The surface this binder covers is a largely helical face of a DUF2624 domain-containing protein from Amphibacillus. It takes in the target's N-terminal stretch and part of its C-terminal end, and mixes hydrophobic side chains with polar and charged ones. The binder is an 84-residue miniprotein with a short leading loop and three helices.

The target's sequence is: MNPFLKNIVRKKLTEVTPNELIIQARNYNVELTQVQAVQIVKILSRKDLDPFKKTDLASLLKQLEQITDQTTVKKAKIILNQFIKQYNVADWFY

The binder starts as: LFLFRSREEREGFREIFRIVERMDRMIRRLERNRERLTEEQREELERMFRRIREILMAVLGPEYGEEFERFRREYERIIRRLAQ

This is the structural model for those sequences.
């Protein structure tokens, strides 16, 4: 219903740099290599995928697992769930 | 949240989100109850728009201005309808 907030989040995802990703991941006890961070930024910047479309999100998470490991994906899911709960945005996902 | 570089960006987005939710709740209630928008409510909405713009420009950047203007236009149509 409110595309303004969704578009801010989408735009922010495409703007993440590898260094920002490495720094932010450390707050969650995830150590990313430079190569991993570059690869993750590439999948986050894809314009053909919508992170709020459930099948696209599943694809992004699977690619994240391939780049990193299962533990990192588990932490990413926790972060995603915290976002959904904190902002009550389960209905953003279709 | 994870996507935002600084505490200021995270706090700014959180405040924007809270303001938008308040605006949406007010609008939905007025529409559901077929109530007209009072002058006091109109002034409150204008203050909320100004606050959102301030936060966007200060902590997220001017590149978000086009998104804000689309948002403002959508709500202004609704506000105009409810004020009549």
């Amino acid at each position: 219903m409110n595309p303004f907030l969704k578009n801010i989040v989408r735009k922010k995802l495409t703007e993440v740099t590898p260094n920002e990703l490495i720094i932010q991941a450390r707050n969650y006890n995830v150590e990313l290599t430079q190569v991993q961070a570059v690869q993750i930024v590439k999948i986050l910047s894809r314009k053909d995928l919508d992170p709020f479309k459930k099948t696209d999100l599943a694809s992004l998470l699977k690619q994240l697992e391939q780049i990193t490991d299962q533990t990192t994906v588990k932490k990413a899911k926790i972060i995603l769930n915290q976002f959904i709960k904190q902002y009550n945005v389960a209905d953003w996902f279709y | 949240l994870f996507l935002f570089r600084s505490r200021e960006e995270r706090e700014g987005f959180r405040e924007i989100f809270r303001i938008v939710e308040r605006m949406d709740r007010m609008i939905r209630r007025l529409e559901r109850n077929r109530e007209r928008l009072t002058e006091e409510q109109r002034e409150e909405l204008e203050r909320m728009f100004r606050r959102i713009r301030e936060i966007l420009m200060a902590v997220l950047g001017p590149e978000y201005g086009e998104e804000f203007e689309r948002f403002r236009r959508e709500y202004e149509r609704i506000i105009r309808r409810l004020a009549q």

Every structure here is computed, and the effect of each swap is inferred from those predictions rather than measured. Each variant is built on the best design so far and compared with it, so the swapped residues always belong to the binder.

Tryptophan in place of Ile16, together with valine in place of Ile52, is expected to weaken binding greatly. Before the swaps, Ile16 in the first helix grazes the target's Phe4 and Leu5, and Ile52 in the second rests against that same Phe4. Afterward the binder cannot be placed reliably. Tryptophan may crowd the site, or valine may fall short, but the pair cannot be separated. Neither is kept.

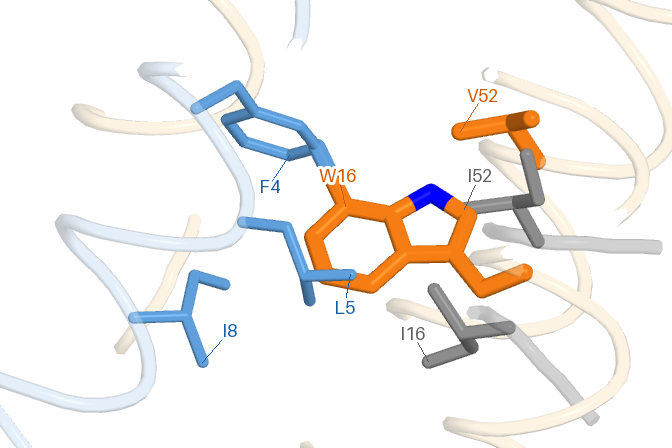
Tryptophan in place of Ile16 and valine in place of Ile52 near the target's Phe4, Leu5 and Ile8, with old side chains gray, new ones orange and target residues blue. Only one of the repeated predictions is pictured each time, with dashes for its possible hydrogen bonds; the text follows the consensus of the predictions, so the two can differ.

Our calculations indicate that tyrosine in place of Leu1 strongly disfavors complex formation. The leucine opens the binder's loop and lies against the target's Phe83, whereas tyrosine yields no dependable model of the complex. A larger, stiffer side chain may not fit here, though there are no new contacts to check that against. Leucine stays.

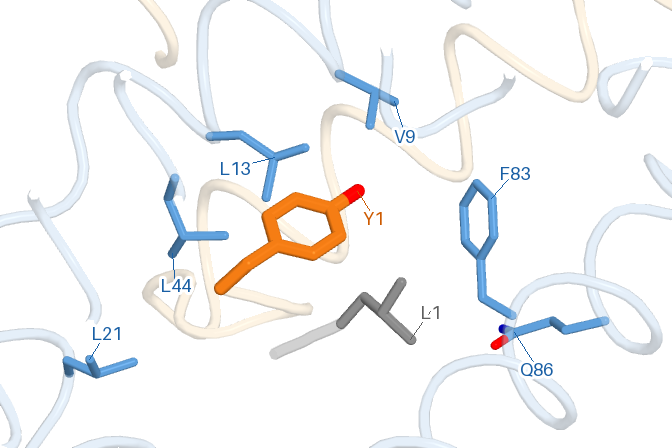
Tyrosine in place of Leu1, overlaid on the earlier design's pose, with the target's Val9, Leu13, Leu21, Leu44, Phe83 and Gln86.

With leucine in place of Asp24 and threonine in place of Tyr75, predicted affinity holds about steady. Position 24, in the first helix, trades a hydrogen bond to the target's Asn2 for nonpolar contact with its Met1. Position 75, in the third, loses a faint touch on that Asn2. Either these contacts matter little or the effects cancel, and both swaps are dropped.

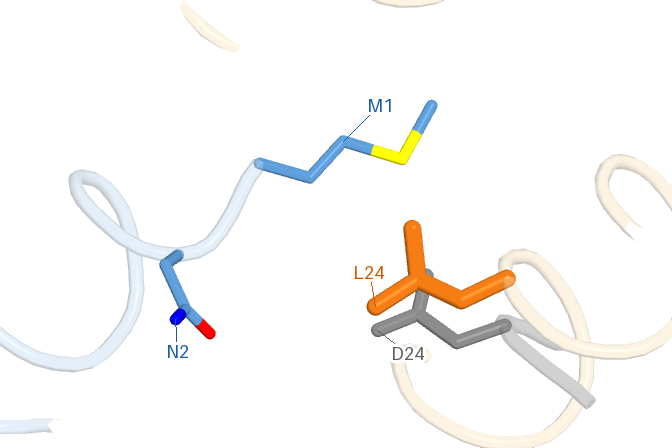
Leucine in place of Asp24 beside the target's Met1 and Asn2.

Aspartate in place of Val20 is expected to make binding much weaker. From the first helix, valine meets the target's Phe4 and Leu5, while aspartate retains only Leu5. Contacts shift elsewhere too, with the binder's Phe13 leaving the target's Val9. A carboxylate is costly to pull out of water, and these hydrophobic neighbors probably offer nothing in return. Valine remains.

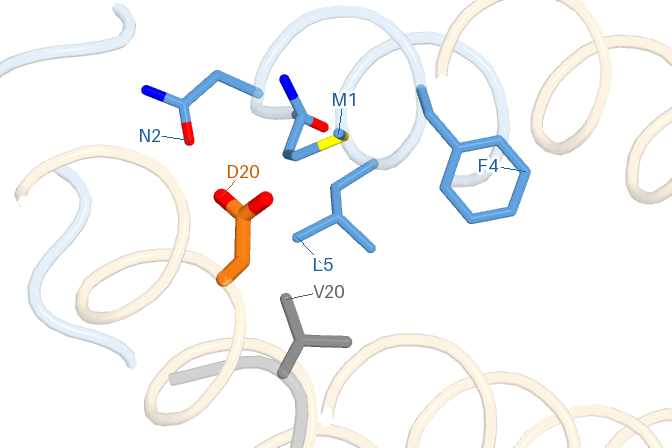
Aspartate in place of Val20, with the target's Met1, Asn2, Phe4 and Leu5.

The calculations suggest that phenylalanine in place of Leu56 disfavors the complex. Either side chain reaches the target's Phe4 from the second helix, but with the ring present, the binder's Val20 and Ile52 both lose hold of that residue. The extra bulk seems to displace its neighbors, and new contacts elsewhere do not compensate. The swap is set aside.

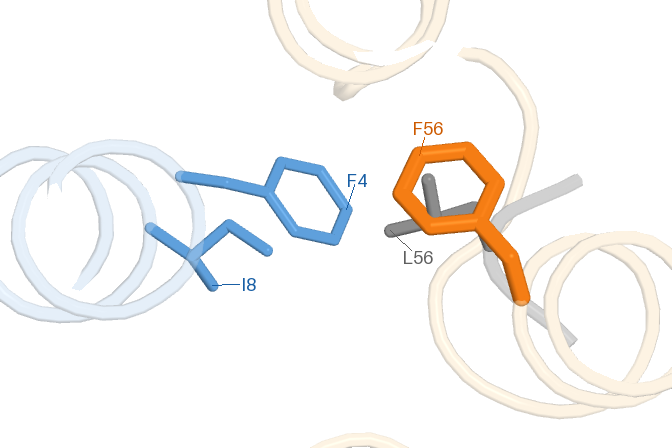
Phenylalanine in place of Leu56 next to the target's Phe4 and Ile8.

With histidine in place of Phe17 and methionine in place of Phe71, modelled affinity is essentially unchanged. Phe17, in the first helix, touches the target's Leu5, Tyr87, Val89 and Trp92. Histidine keeps Leu5 and forms a hydrogen bond to the backbone of Tyr87. In the third helix, methionine takes over the old ring's contact with the target's Phe4. Neither phenylalanine looks indispensable, but the variant is not adopted.

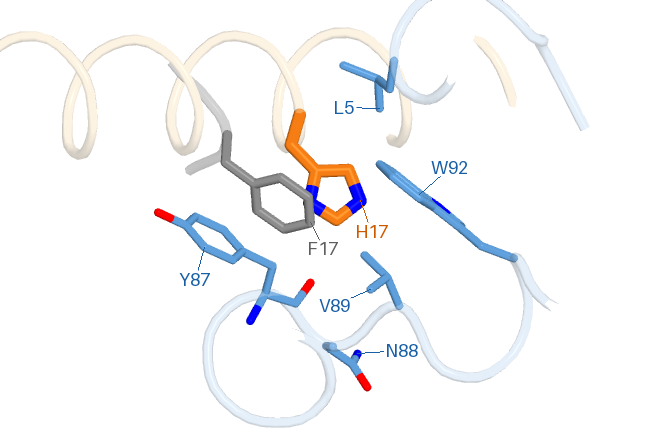
Histidine in place of Phe17, with the target's Leu5, Tyr87, Asn88, Val89 and Trp92.

Glycine in place of Ala58, combined with leucine in place of Glu67, is expected to improve binding. Position 58, in the second helix, has no lasting contact with the target either way. In the third helix, Glu67 lies against the target's Phe4 and Asn7, hydrogen bonding to the latter. Leucine gives up that bond, still touches both and adds the target's Ile8, which the binder's Leu56 now reaches as well. A fuller hydrophobic cluster is a plausible cause, though neither swap is tested alone. Both enter the best design so far.

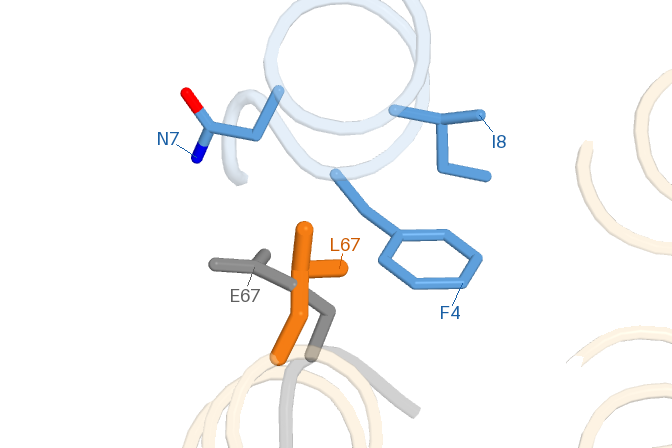
Leucine in place of Glu67, with the target's Phe4, Asn7 and Ile8.

By our calculations, threonine in place of Phe17 is roughly neutral toward complex formation. The smaller side chain keeps the target's Leu5 but lets go of its Tyr87, Val89 and Trp92. As with histidine, shedding much of the ring's hydrophobic contact costs little, which suggests that it contributes less than its size implies. Threonine is not carried forward.

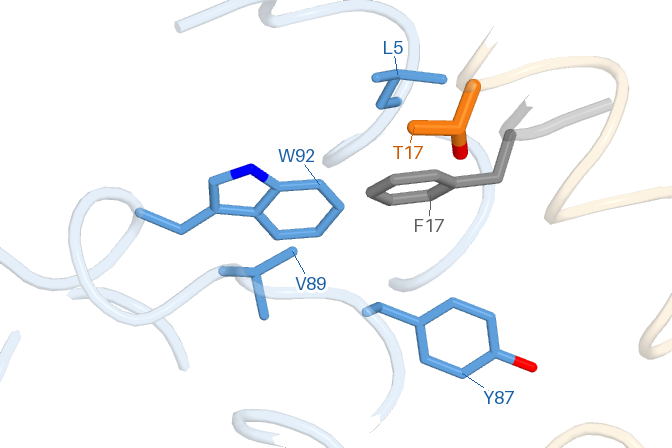
Threonine in place of Phe17, with the target's Leu5, Tyr87, Val89 and Trp92.

With arginine in place of Ile16, predicted affinity falls steeply. Isoleucine only brushes the target's Phe4, Leu5 and Ile8, yet without it the model finds no convincing arrangement of the two chains. Arginine is long and charged, and the earlier tryptophan is bulky, so a snug nonpolar space would fit both results. Even a light contact can mark a sensitive position. Isoleucine stays.

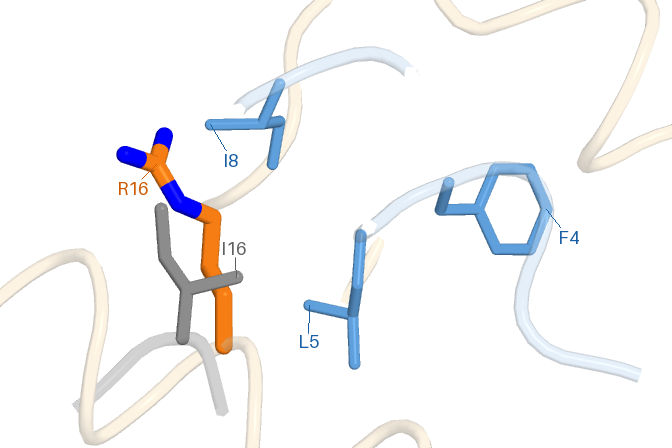
Arginine in place of Ile16, with the target's Phe4, Leu5 and Ile8.

Tyrosine in place of Leu3 is expected to weaken binding. This loop leucine sits against the target's Leu13, while tyrosine merely skims its Lys12, and the binder's neighboring Phe2 slips off the target's Ala25. The ring apparently cannot settle where the branched aliphatic side chain does, so the swap is discarded.

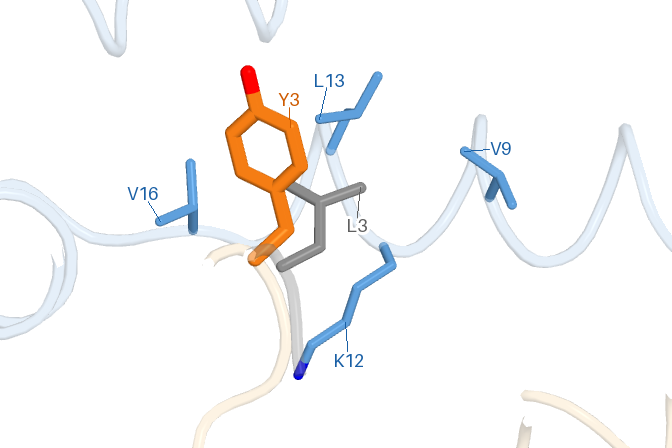
Tyrosine in place of Leu3, with the target's Val9, Lys12, Leu13 and Val16.

Our calculations indicate that alanine in place of Arg70 neither favors nor disfavors the complex appreciably. The arginine, in the third helix, has only a glancing contact with the target's Asn7, and alanine makes no consistent contact at all. The position appears peripheral, and the best design so far stands.

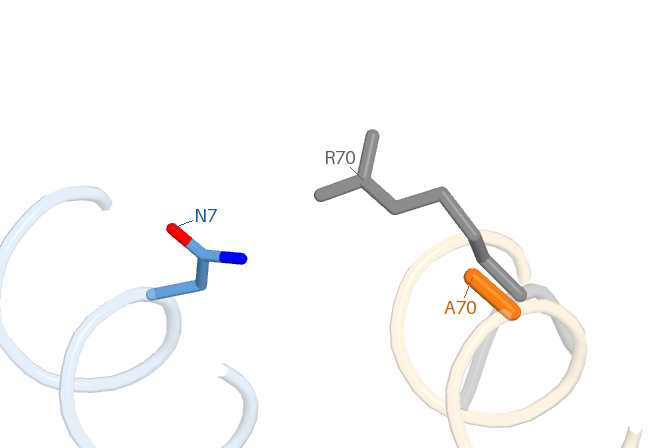
Alanine in place of Arg70 near the target's Asn7.

With lysine in place of Arg14, computed affinity stays about level. Both residues lean on the target's Tyr87 from the first helix. Each has a long hydrocarbon stem and a positive tip, which probably makes them interchangeable against this ring. Arginine is retained.

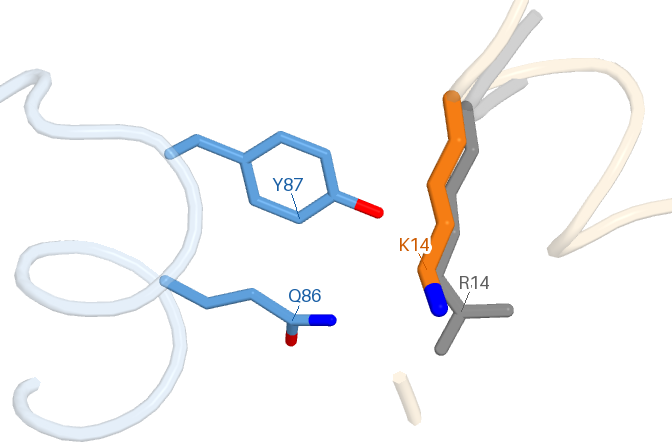
Lysine in place of Arg14, with the target's Gln86 and Tyr87.

Leucine in place of Phe17 is expected to strengthen binding. It gives up the target's Val89 but keeps Leu5, Tyr87 and Trp92, and the binder's Arg14 gains a hydrogen bond to the backbone of the target's Gln86. Leucine may preserve hydrophobic contact that histidine and threonine lose, while fitting more easily than phenylalanine. It joins the best design so far.

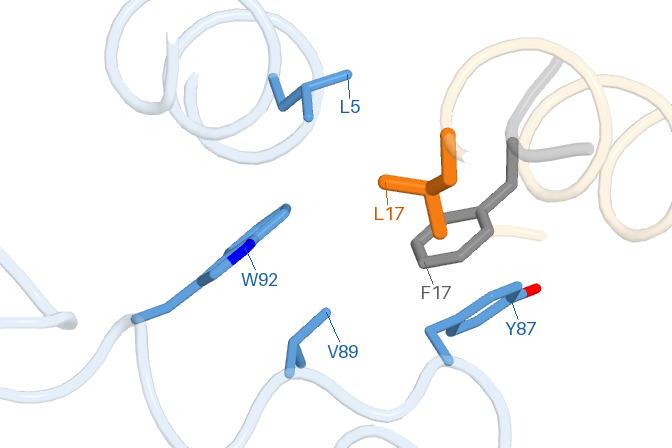
Leucine in place of Phe17, with the target's Leu5, Tyr87, Val89 and Trp92.

In our calculations, alanine in place of Phe13 heavily disfavors complex formation. This ring in the first helix bridges the target's Ile8 and Val9 to its Tyr87, linking parts that are far apart in sequence. With only a methyl group left, no trustworthy complex emerges. The phenylalanine is probably an anchor, and it stays.

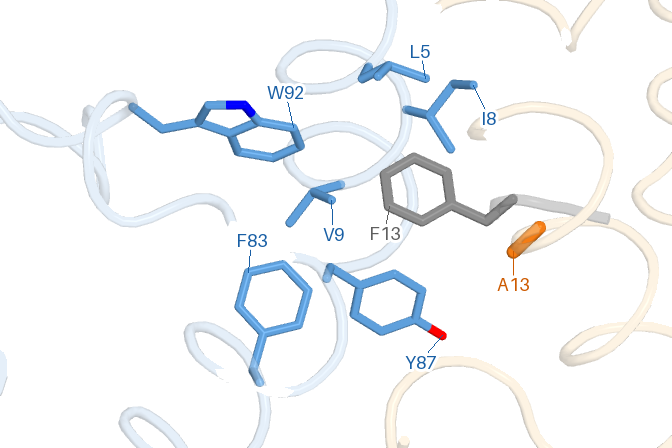
Alanine in place of Phe13, with the target's Leu5, Ile8, Val9, Phe83, Tyr87 and Trp92.

With arginine in place of Leu3, predicted affinity drops sharply. In the current design, leucine nestles among the target's Val9, Lys12 and Leu13. Arginine abandons them for a hydrogen bond to the target's Tyr28, and the binder's Phe2 comes away from the target's Leu21 and Gln24. As with tyrosine, losing the leucine's fit seems to unsettle the loop. The swap is rejected.

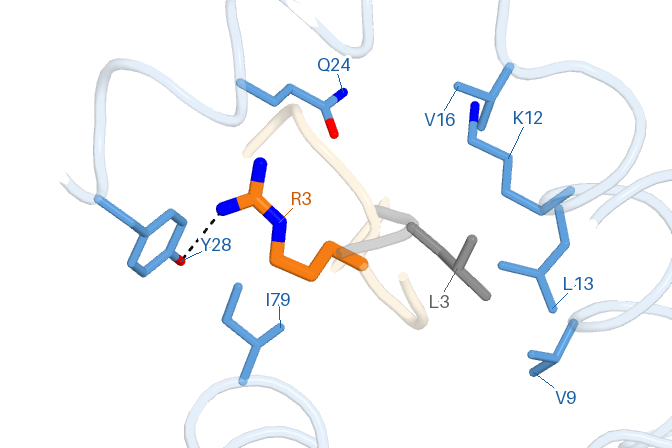
Arginine in place of Leu3, with the target's Val9, Lys12, Leu13, Val16, Gln24, Tyr28 and Ile79.

Phenylalanine in place of Leu56, now tried with Leu17, Gly58 and Leu67 present, is expected to weaken binding severely. Like leucine, it touches the target's Phe4 and Ile8. However, the binder's Ile52 again loses that Phe4, and its Ile16 loses Ile8. Crowding is the likely explanation in both settings, and leucine remains.

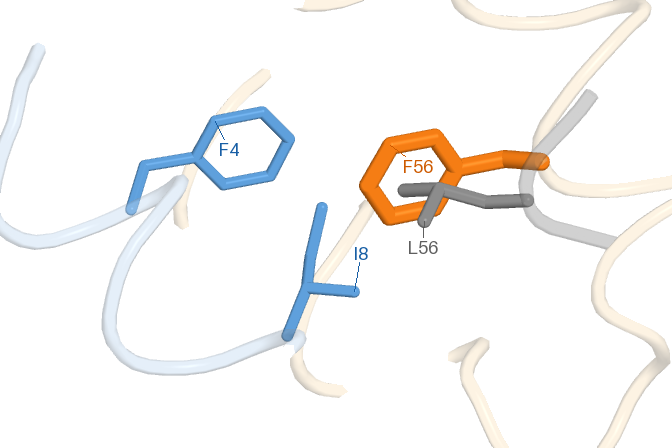
Phenylalanine in place of Leu56, with the target's Phe4 and Ile8.

The calculations show serine in place of Leu1 favoring the complex. By now the leucine only grazes the target's Ile79 and Phe83, and serine is just as loosely associated with its Gln24 and Gln86. Such faint contacts do not explain the gain, although a preference for a small residue would also fit the tyrosine result. Serine becomes part of the best design so far.

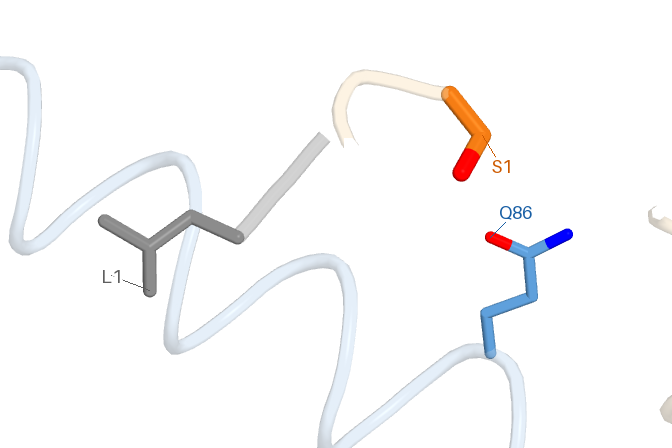
Serine in place of Leu1 near the target's Gln86, with the old binder overlaid on the new pose.

With glutamine in place of Arg10, modelled affinity hardly moves. The arginine, in the first helix, skims the target's Gln86 and Tyr87, while glutamine forms a hydrogen bond to Gln86. Such a bond may simply replace one that each partner already makes with water. The swap is not kept.

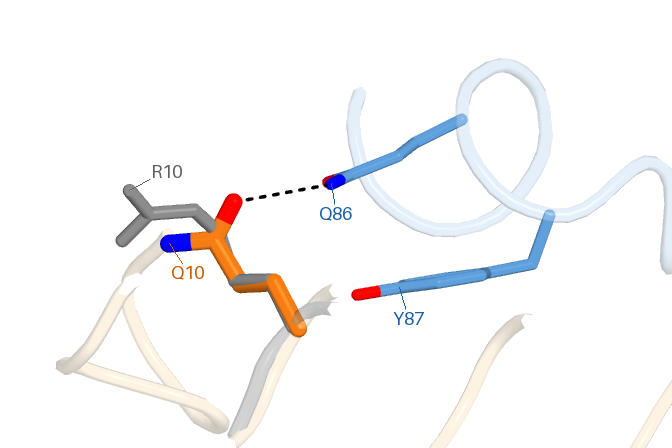
Glutamine in place of Arg10, with the target's Gln86 and Tyr87.

Tryptophan in place of Glu9 is expected to reduce binding substantially. The glutamate, in the first helix, forms a salt bridge with the target's Lys12. Tryptophan lies against that lysine and the target's Ile8, but the binder's Phe2 loses the target's Leu21, Gln24 and Ile79. The missing charge pair and the displaced loop may both contribute. Glutamate stays.

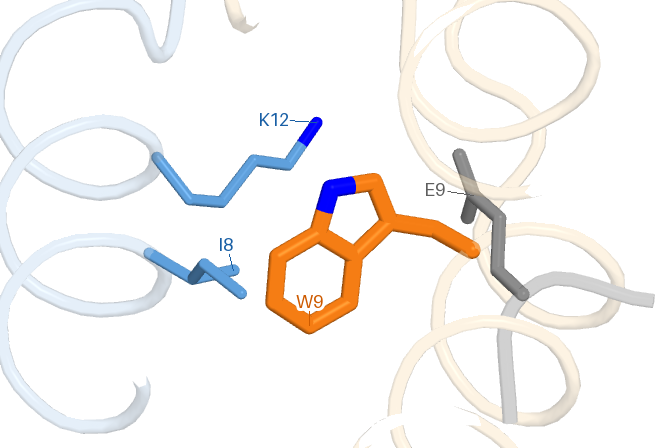
Tryptophan in place of Glu9, with the target's Ile8 and Lys12.

The best design overall carries serine in place of Leu1, leucine in place of Phe17, glycine in place of Ala58 and leucine in place of Glu67. It is predicted to bind far better than the starting design, with a confidently modelled interface.

Its sequence is: SFLFRSREEREGFREILRIVERMDRMIRRLERNRERLTEEQREELERMFRRIREILMGVLGPEYGELFERFRREYERIIRRLAQ

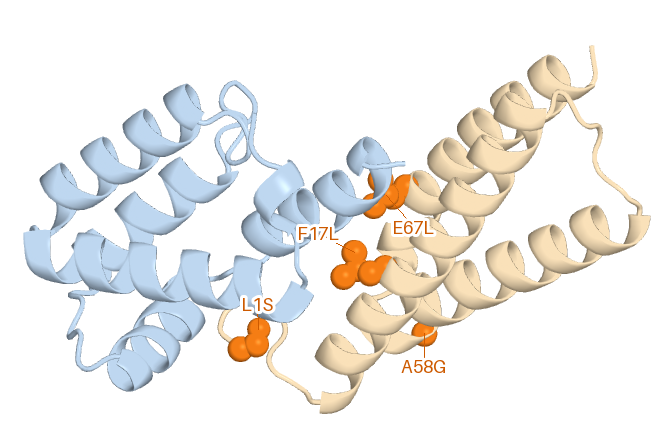
The whole final complex, with the target pale blue, the binder pale orange and side chains that differ from the start as orange spheres.

For this target, the predictions favor a close-fitting hydrophobic cover over its Phe4, Leu5 and Ile8. The binder supplies this through Ile16, Val20, Ile52, Leu56, Leu67 and Phe71, although the leucine at 67 is only tested alongside Gly58. Nearby, the models favor a large hydrophobic side chain at binder position 13, where phenylalanine spans the target's Ile8, Val9, Phe83 and Tyr87. Position 17 is more forgiving, with leucine faring best against the target's Leu5, Tyr87 and Trp92.

In the binder's loop, the predictions favor a small serine at position 1 and leucine at 3, with Phe2 seated against the target's Leu21, Gln24 and Ile79. Salt bridges flank this region, from the binder's Glu9 to the target's Lys12 and from the binder's Arg5 to the target's Glu20, though only the former is probed. Binder positions 10, 14 and 70 tolerate the swaps tried.

The predictions argue against charge at binder positions 3, 16 and 20, against new aromatic bulk at 1, 3, 9 and 56, and against cutting back the side chain at 13. They favor side chains that fill the available space while leaving their neighbors' contacts intact.